Q: The target is an HNH endonuclease signature motif containing protein from Enterococcus faecalis.

Target sequence: MITQERLKELLEYNPETGQFTNKILRGRLKVGAFAGTLRSDGYIQIRLDKKAYYAQQLAFLYMTGKLPEEVDHINRVRSDNRWVNLRESNRQENSRNRKS

Starting nanobody, numbered sequentially: EVQLLESGGGLVQAGDSLRLSCAASGRTFRIDIMGWFRQAPGKEREFVAAILWKGGVAYYADSVKGRFTISRDNAKNTVYLQMNSLKPEDTAIYYCAASKGSLLFLIDEEDFYNYWGQGTQVTVSS

Predicted complex (target, then binder):
């Protein structure tokens, strides 16, 4: 599980655009390049330290220091990771496929 | 394959607006990302903006943020570039491009894009 500190070492998150950019060279990834892969289901996936994360989960970790189980996109656009568009879901009330 | 047809270029004065269009045809391929690049005289071609096919989320070069807006009409397979507050520095040939790729770290790279239009000239006089 990645920490907030490690995440901020690797990526910059812009809450106004919802975008992550790389801070360090990692494989083919240039400093300043946009991070992530657009999945066929519309989510943005980012691999860090050999583990895949949803970009909306990383946005919460970046902004709050806690990695949530579930994050909703308020406007239902799964690739729109602007901070104002994200809402944490209550894990006890939701059984979800959002981890995939 | 996919063909891209740009339109809407022209000569305008500084501060004016222009809207570029790019219609994609040959709908046998799923395009995941469409974008705009530009090339000013004597300069390398540079990224301007891109939009995700799903959801319409947009990516911009820093030089155009706040002035340019990329949008997509899914029914027409057309993308638009609304260019506001134009400056002489925006003078360039504007190229439409399309990609079947999904790796966002390549979104501002020419080699990421599989299909290209012929370009449309935008000239901004002072």
């Amino acid at each position: 599980m990645i920490t907030q500190e490690r995440l901020k070492e690797l990526l910059e998150y812009n809450p106004e655009t919802g975008q992550f950019t790389n801070k360090i060279l990692r494989g083919r990834l240039k400093v300043g390049a946009f991070a992530g892969t657009l999945r066929s289901d519309g989510y943005i996936q980012i691999r860090l330290d050999k583990k895949a994360y949803y970009a909306q989960q990383l946005a919460f970790l970046y902004m709050t220091g806690k990695l949530p189980e579930e994050v909703d996109h308020i406007n239902r656009v799964r690739s729109d990771n602007r901070w104002v568009n994200l809402r944490e879901s209550n894990r006890q009330e939701n059984s979800r496929n959002r981890k995939s | 394959e996919v063909q891209l047809l740009e339109s809407g270029g022209g000569l305008v004065q500084a501060g004016d607006s222009l809207r570029l269009s790019c219609a994609a045809s040959g709908r046998t391929f799923r395009i995941d990302i469409m974008g705009w690049f530009r090339q000013a005289p004597g300069k390398e071609r540079e990224f301007v903006a891109a939009i995700l096919w799903k959801g319409g989320v947009a990516y911009y070069a820093d030089s155009v943020k706040g002035r340019f807006t990329i949008s997509r009409d899914n029914a027409k397979n057309t993308v638009y570039l609304q260019m506001n507050s134009l400056k002489p520095e925006d003078t360039a040939i504007y190229y439409c491009a399309a990609s079947k790729g999904s790796l966002l770290f390549l979104i501002d790279e020419e080699d990421f894009y599989n299909y290209w239009g012929q370009g449309t000239q935008v000239t901004v006089s002072s």

A: All structures and binding outcomes here are computed predictions, not laboratory measurements.

Q: The binder's F105, in CDR3, rests against target L29 and shares a backbone hydrogen bond with target F34. What does F105G do to predicted affinity?

A: It lowers it sharply, leaving no reliable pose. Glycine removes the hydrophobic side chain and probably loosens the bonded backbone. The starting design remains the template, the base for further substitutions.

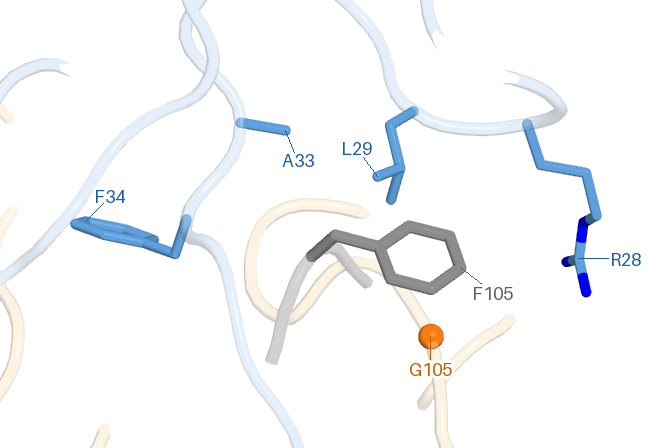
F105G overlaid on the earlier pose near target L29 and F34, with the old side chain gray, the new orange and the target blue. Here and below, any dashes link polar atoms that lie close in one sampled model; a bond that most other predictions lack is treated as absent in the text.

Q: Binder K54, in CDR2, grazes target S40 and S79, while S102, in CDR3, contacts target L38 and pairs with its backbone. Is K54R/S102R deleterious to predicted binding?

A: No, it is advantageous. R54 hydrogen-bonds to the S40 backbone, and R102 keeps the L38 contacts while reaching S40. Binder L104 gains L38, and F105's backbone bond moves to target G36. Arginine's reach may help at either position. Both substitutions enter the template.

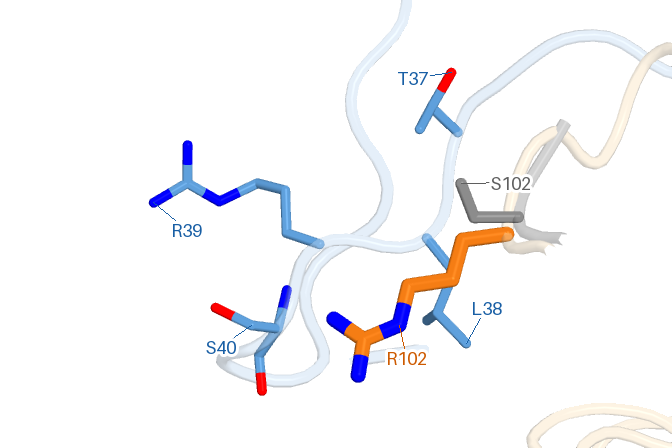
S102R beside target L38 and S40.

Q: In CDR2, R54 bonds to the target's S40 backbone, and A58's backbone to target Q19. Would R54E/A58T outcompete the template?

A: No, it is predicted to lose. T58 keeps the Q19 bond, but E54 only brushes target V77 and S79, and binder L104 loses target T37 and L38. Glutamate cannot donate arginine's hydrogen bond, a plausible but unisolated cause.

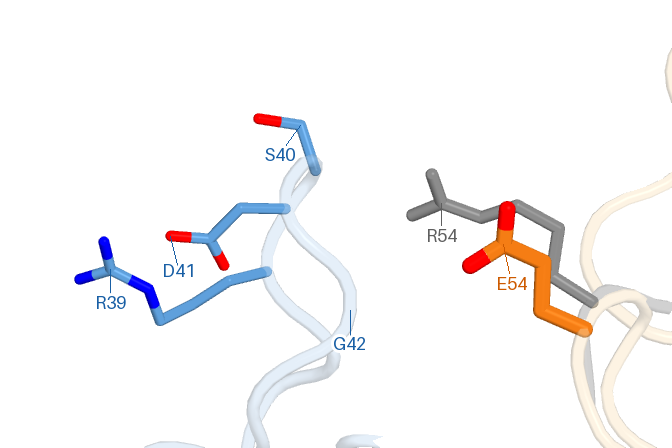
R54E near target S40 and D41.

Q: Binder Y59, in CDR2, lies against target Q19 and F34. How does R54N/Y59V, which also alters the S40 bonding partner, compare with the template?

A: It probably underperforms badly, with no dependable pose. Asparagine lacks arginine's reach and valine lacks tyrosine's broad ring, so either could be responsible.

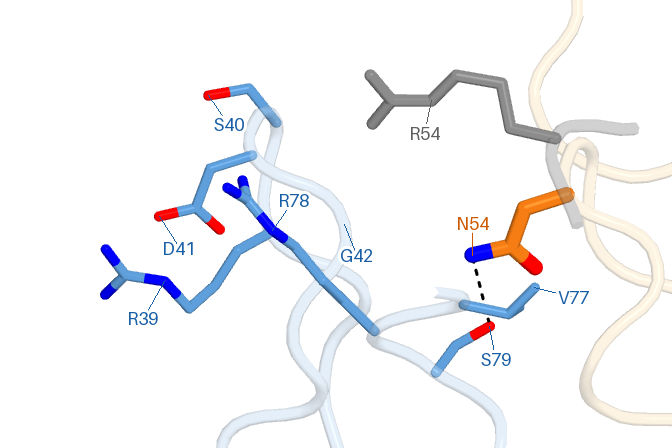
R54N near target S40 and S79.

Q: V57, in CDR2, touches target S79 and D80, and E109, in CDR3, forms a salt bridge with target K30. Does V57A/E109Q sacrifice predicted binding strength?

A: Yes, a great deal. A57 contacts and hydrogen-bonds to S79 but loses D80, while neutral Q109 finds no steady partner. The missing charge pair may matter, though its share is unknown.

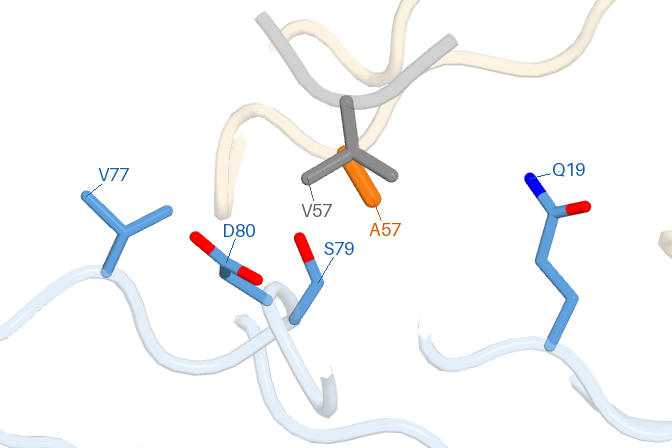
V57A beside target S79 and D80.

Q: Binder R102 contacts target L38 and S40. What does R102G do to predicted affinity?

A: It lowers it. The backbone bond to L38 survives, but the packing disappears, and binder L104 loses target T37 and L38. Arginine's side chain apparently helps seat CDR3 along this strand.

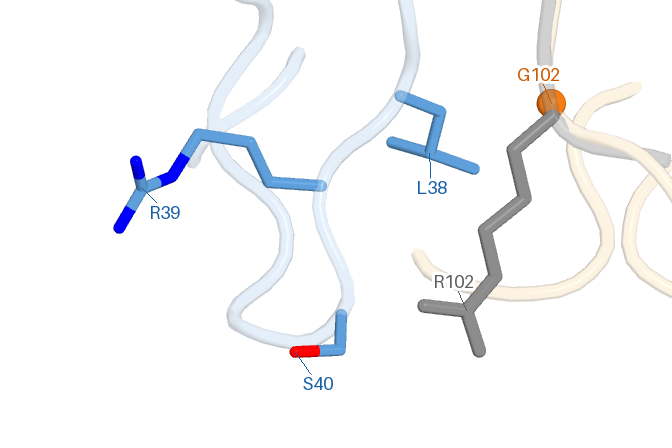
R102G beside target L38 and S40.

Q: Binder Y59 and CDR3's I107 both touch target F34. Is Y59Q/I107F deleterious to predicted binding?

A: Yes, severely, and no credible pose emerges. Glutamine may cover F34 poorly, or phenylalanine may crowd it.

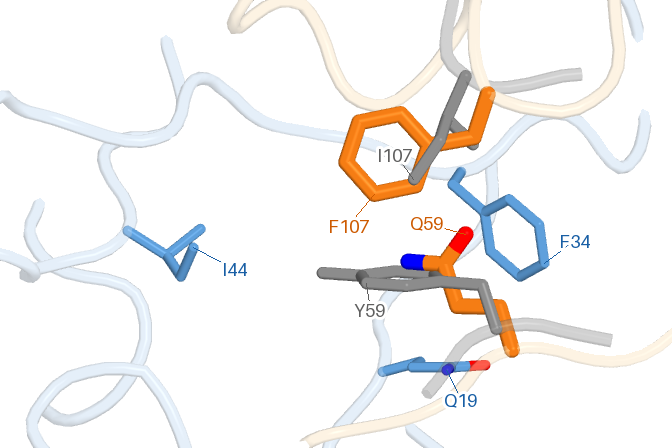
Y59Q/I107F near target Q19, F34 and I44.

Q: L52, in CDR2, leans on target L38, while F105 contacts target L29 and bonds to G36. Would L52W/F105Q outcompete the template?

A: No, the prediction has it losing. W52 keeps L38 and adds target G42 and S79, while Q105 still touches L29 but bonds to F34 instead. Binder L104 trades T37 for F34 and A35. The extra contacts may reflect a displaced fit.

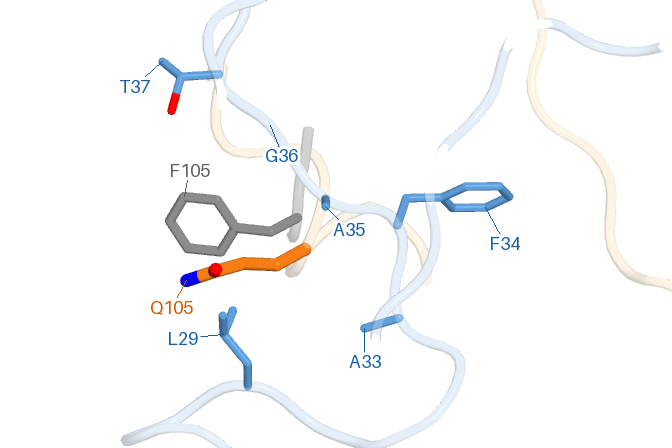
F105Q near target L29, F34 and G36.

Q: L104, in CDR3, bonds to the target's G36 backbone and nestles against G36, T37, L38 and I44. How does L104N compare with the template?

A: It probably falls far short, yielding no trustworthy pose. Asparagine is similar in size but polar, suggesting that this patch needs a hydrophobic side chain.

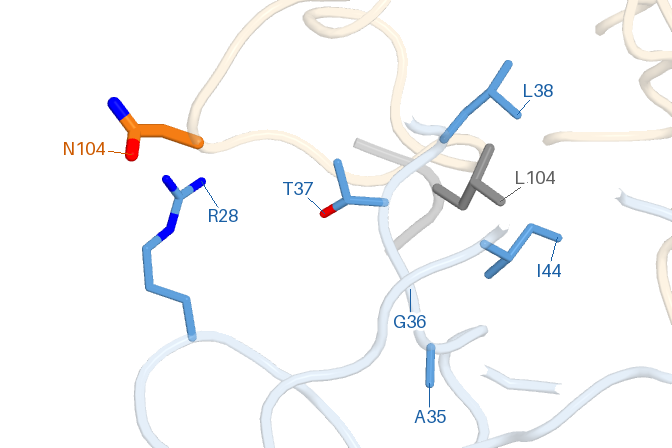
L104N overlaid on the earlier pose near target G36, L38 and I44.

Q: Binder L52 sits against target L38. Does L52N sacrifice predicted binding strength?

A: Yes, heavily, with no convincing pose left. An amide probably cannot replace the nonpolar contact between leucines.

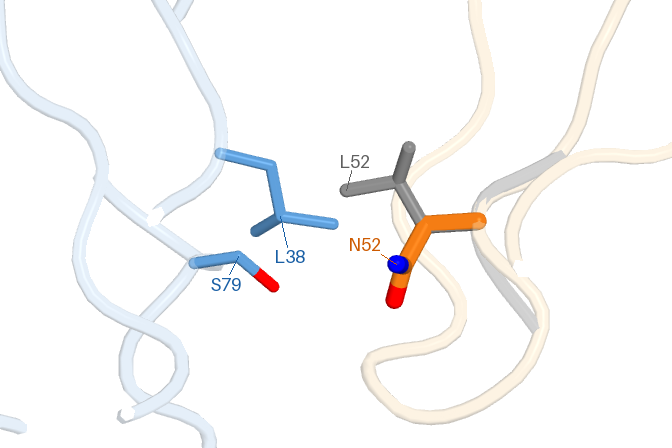
L52N overlaid on the earlier pose near target L38 and S79.

Q: What does L52Y, at that same L38 contact, do to predicted affinity?

A: It lowers it greatly, and the pose is again uncertain. Tyrosine's shape or hydroxyl may fit poorly. Bulk alone cannot explain it, since the variant with W52 keeps a pose.

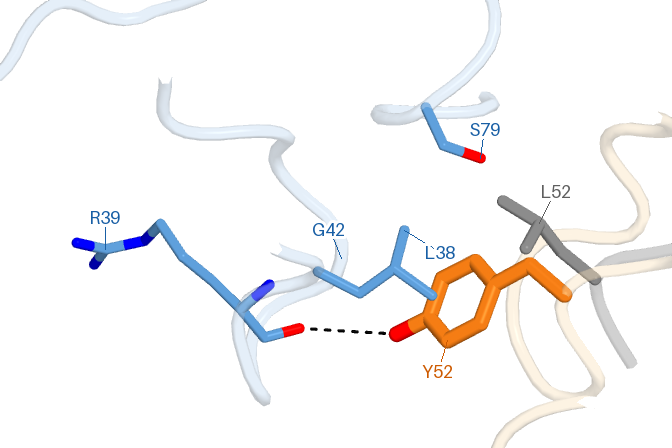
L52Y near target L38, G42 and S79.

Q: G55, in CDR2, skims target V77, and R102 lies along target L38 and S40. Is G55K/R102W deleterious to predicted binding?

A: Yes, strongly, and no pose is well supported. Lysine might strain a turn that favors glycine, or tryptophan might be too broad beside the strand.

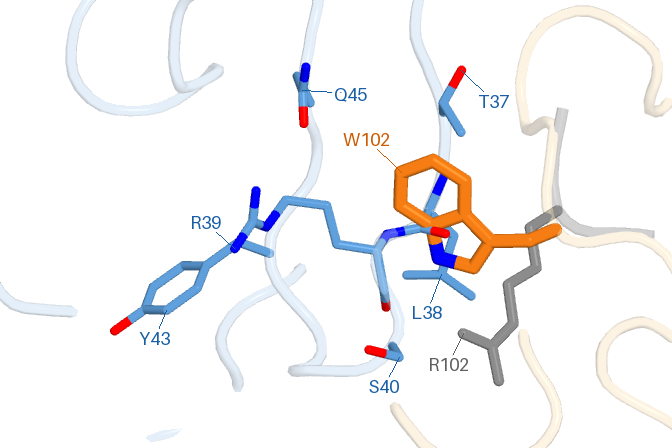
R102W overlaid on the earlier pose near target L38 and S40.

Q: Binder V57 meets target S79 and D80, and F105 meets L29 and G36. Would V57P/F105Y outcompete the template?

A: Plausibly not; the predictions look evenly matched. P57 contacts target T17, D80 and R82, and binder G55's backbone bonds to S79. Y105 keeps L29 and bonds to F34, likely a conservative exchange of rings. Neither substitution is carried forward.

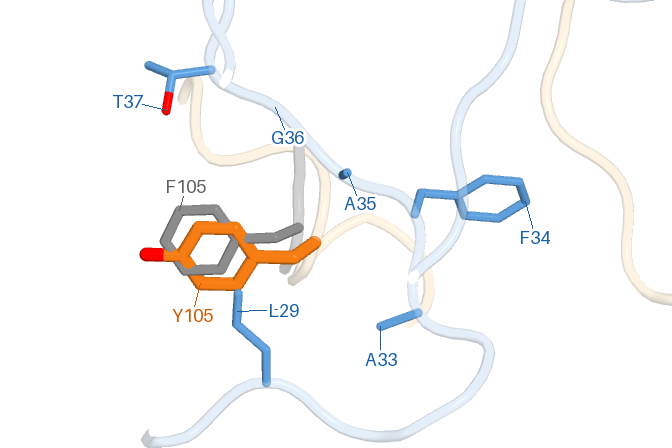
F105Y near target L29, F34 and G36.

Q: Binder Y59 covers target Q19 and F34, and F105 covers L29. How does Y59I/F105L compare with the template?

A: It probably does far worse, with no reliable placement. Both replacements are hydrophobic, so ring shape may matter at one or both positions.

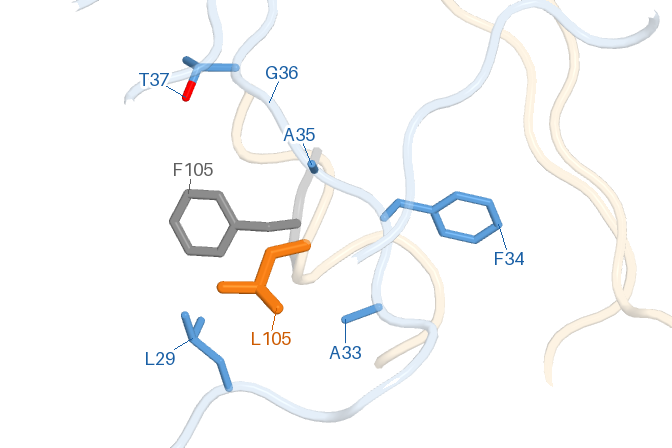
F105L near target L29 and F34.

Q: Binder G55 lightly touches target V77, and L104 spans target G36 to L38 and I44. Does G55P/L104A sacrifice predicted binding strength?

A: Yes, substantially, leaving the pose unresolved. Alanine probably underfills the patch that leucine occupies, though proline could also distort CDR2.

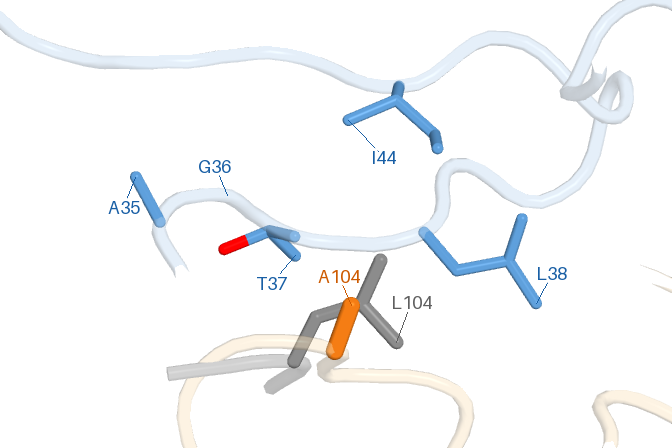
L104A overlaid on the earlier pose near target L38 and I44.

Q: Binder R102 pairs with the target's L38 backbone and extends to S40. What does R102Y do to predicted affinity?

A: It lowers it sharply. Y102 keeps the backbone bond and touches T37 and L38, but misses S40. Binder L104 loses L38, and F105's bond shifts to F34. A rigid ring seems to seat CDR3 less well than flexible arginine.

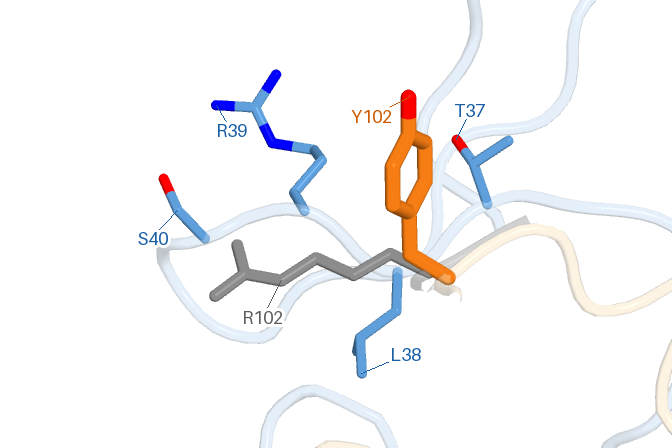
R102Y beside target T37, L38 and S40.

Q: Binder R54 bonds to target S40, and Y59 rests on Q19 and F34. Is R54S/Y59W deleterious to predicted binding?

A: Yes. S54 bonds to target S79 instead, and binder L104 loses T37 and L38. W59 retains Q19 and F34. The other Y59 variants lose the pose, hinting that a ring helps, although each carries another substitution.

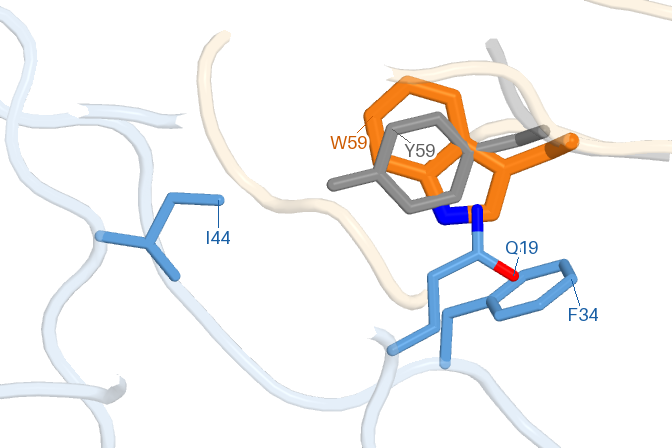
Y59W near target Q19 and F34.

Q: L103, in CDR3, lies against target T37. Would L103R outcompete the template?

A: Yes, it is predicted to win, and it becomes the template. R103 only grazes G36 and T37, so the contacts do not explain the gain. The position may simply be exposed enough to suit a charge.

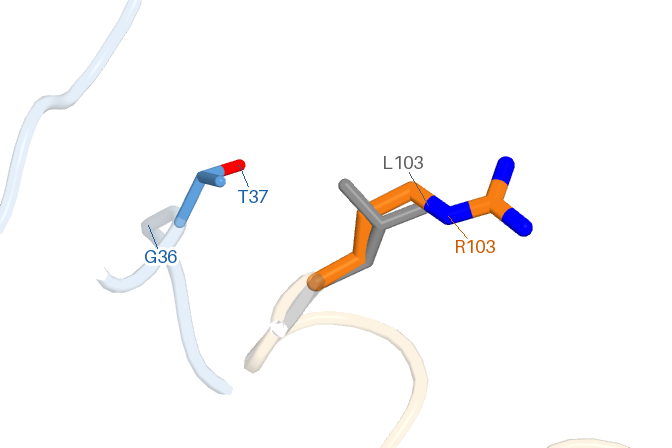
L103R beside target G36 and T37.

Q: Which design is best overall?

A: The one carrying K54R/S102R/L103R. It is predicted to bind far better than the start, with moderate confidence in its interface.

Final sequence: EVQLLESGGGLVQAGDSLRLSCAASGRTFRIDIMGWFRQAPGKEREFVAAILWRGGVAYYADSVKGRFTISRDNAKNTVYLQMNSLKPEDTAIYYCAASKGRRLFLIDEEDFYNYWGQGTQVTVSS

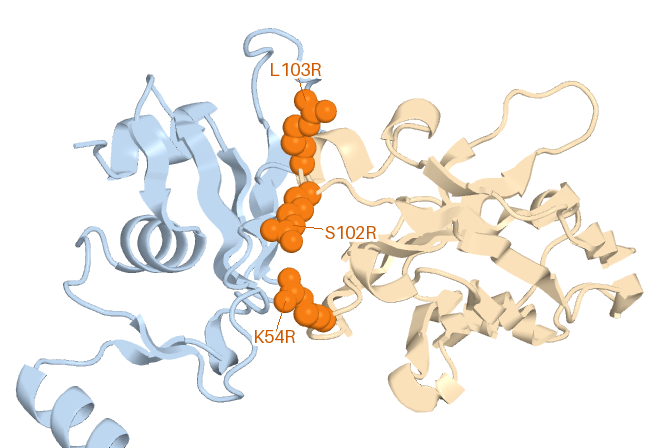
The final complex, target pale blue and binder pale orange, with side chains that differ from the start as orange spheres.

Q: What does this target want from a binder?

A: The predictions favor a CDR3 whose backbone pairs with target G36 and L38. They favor leucine at binder 104 against target L38 and I44, leucine at 52 against L38, and arginine at 102 reaching S40. Arginine also suits 103, and phenylalanine, or perhaps tyrosine, suits 105 beside target L29.

Paired substitutions give weaker support for arginine at binder 54, an aromatic at 59 over target Q19 and F34, glycine at 55, and glutamate at 109 facing target K30. Binder V57, A58 and I107 complete the interface, against target S79 and D80, Q19, and F34 respectively.

The predictions disfavor asparagine at binder 52 or 104, glycine at 102 or 105, and aromatic rings at 52 or 102.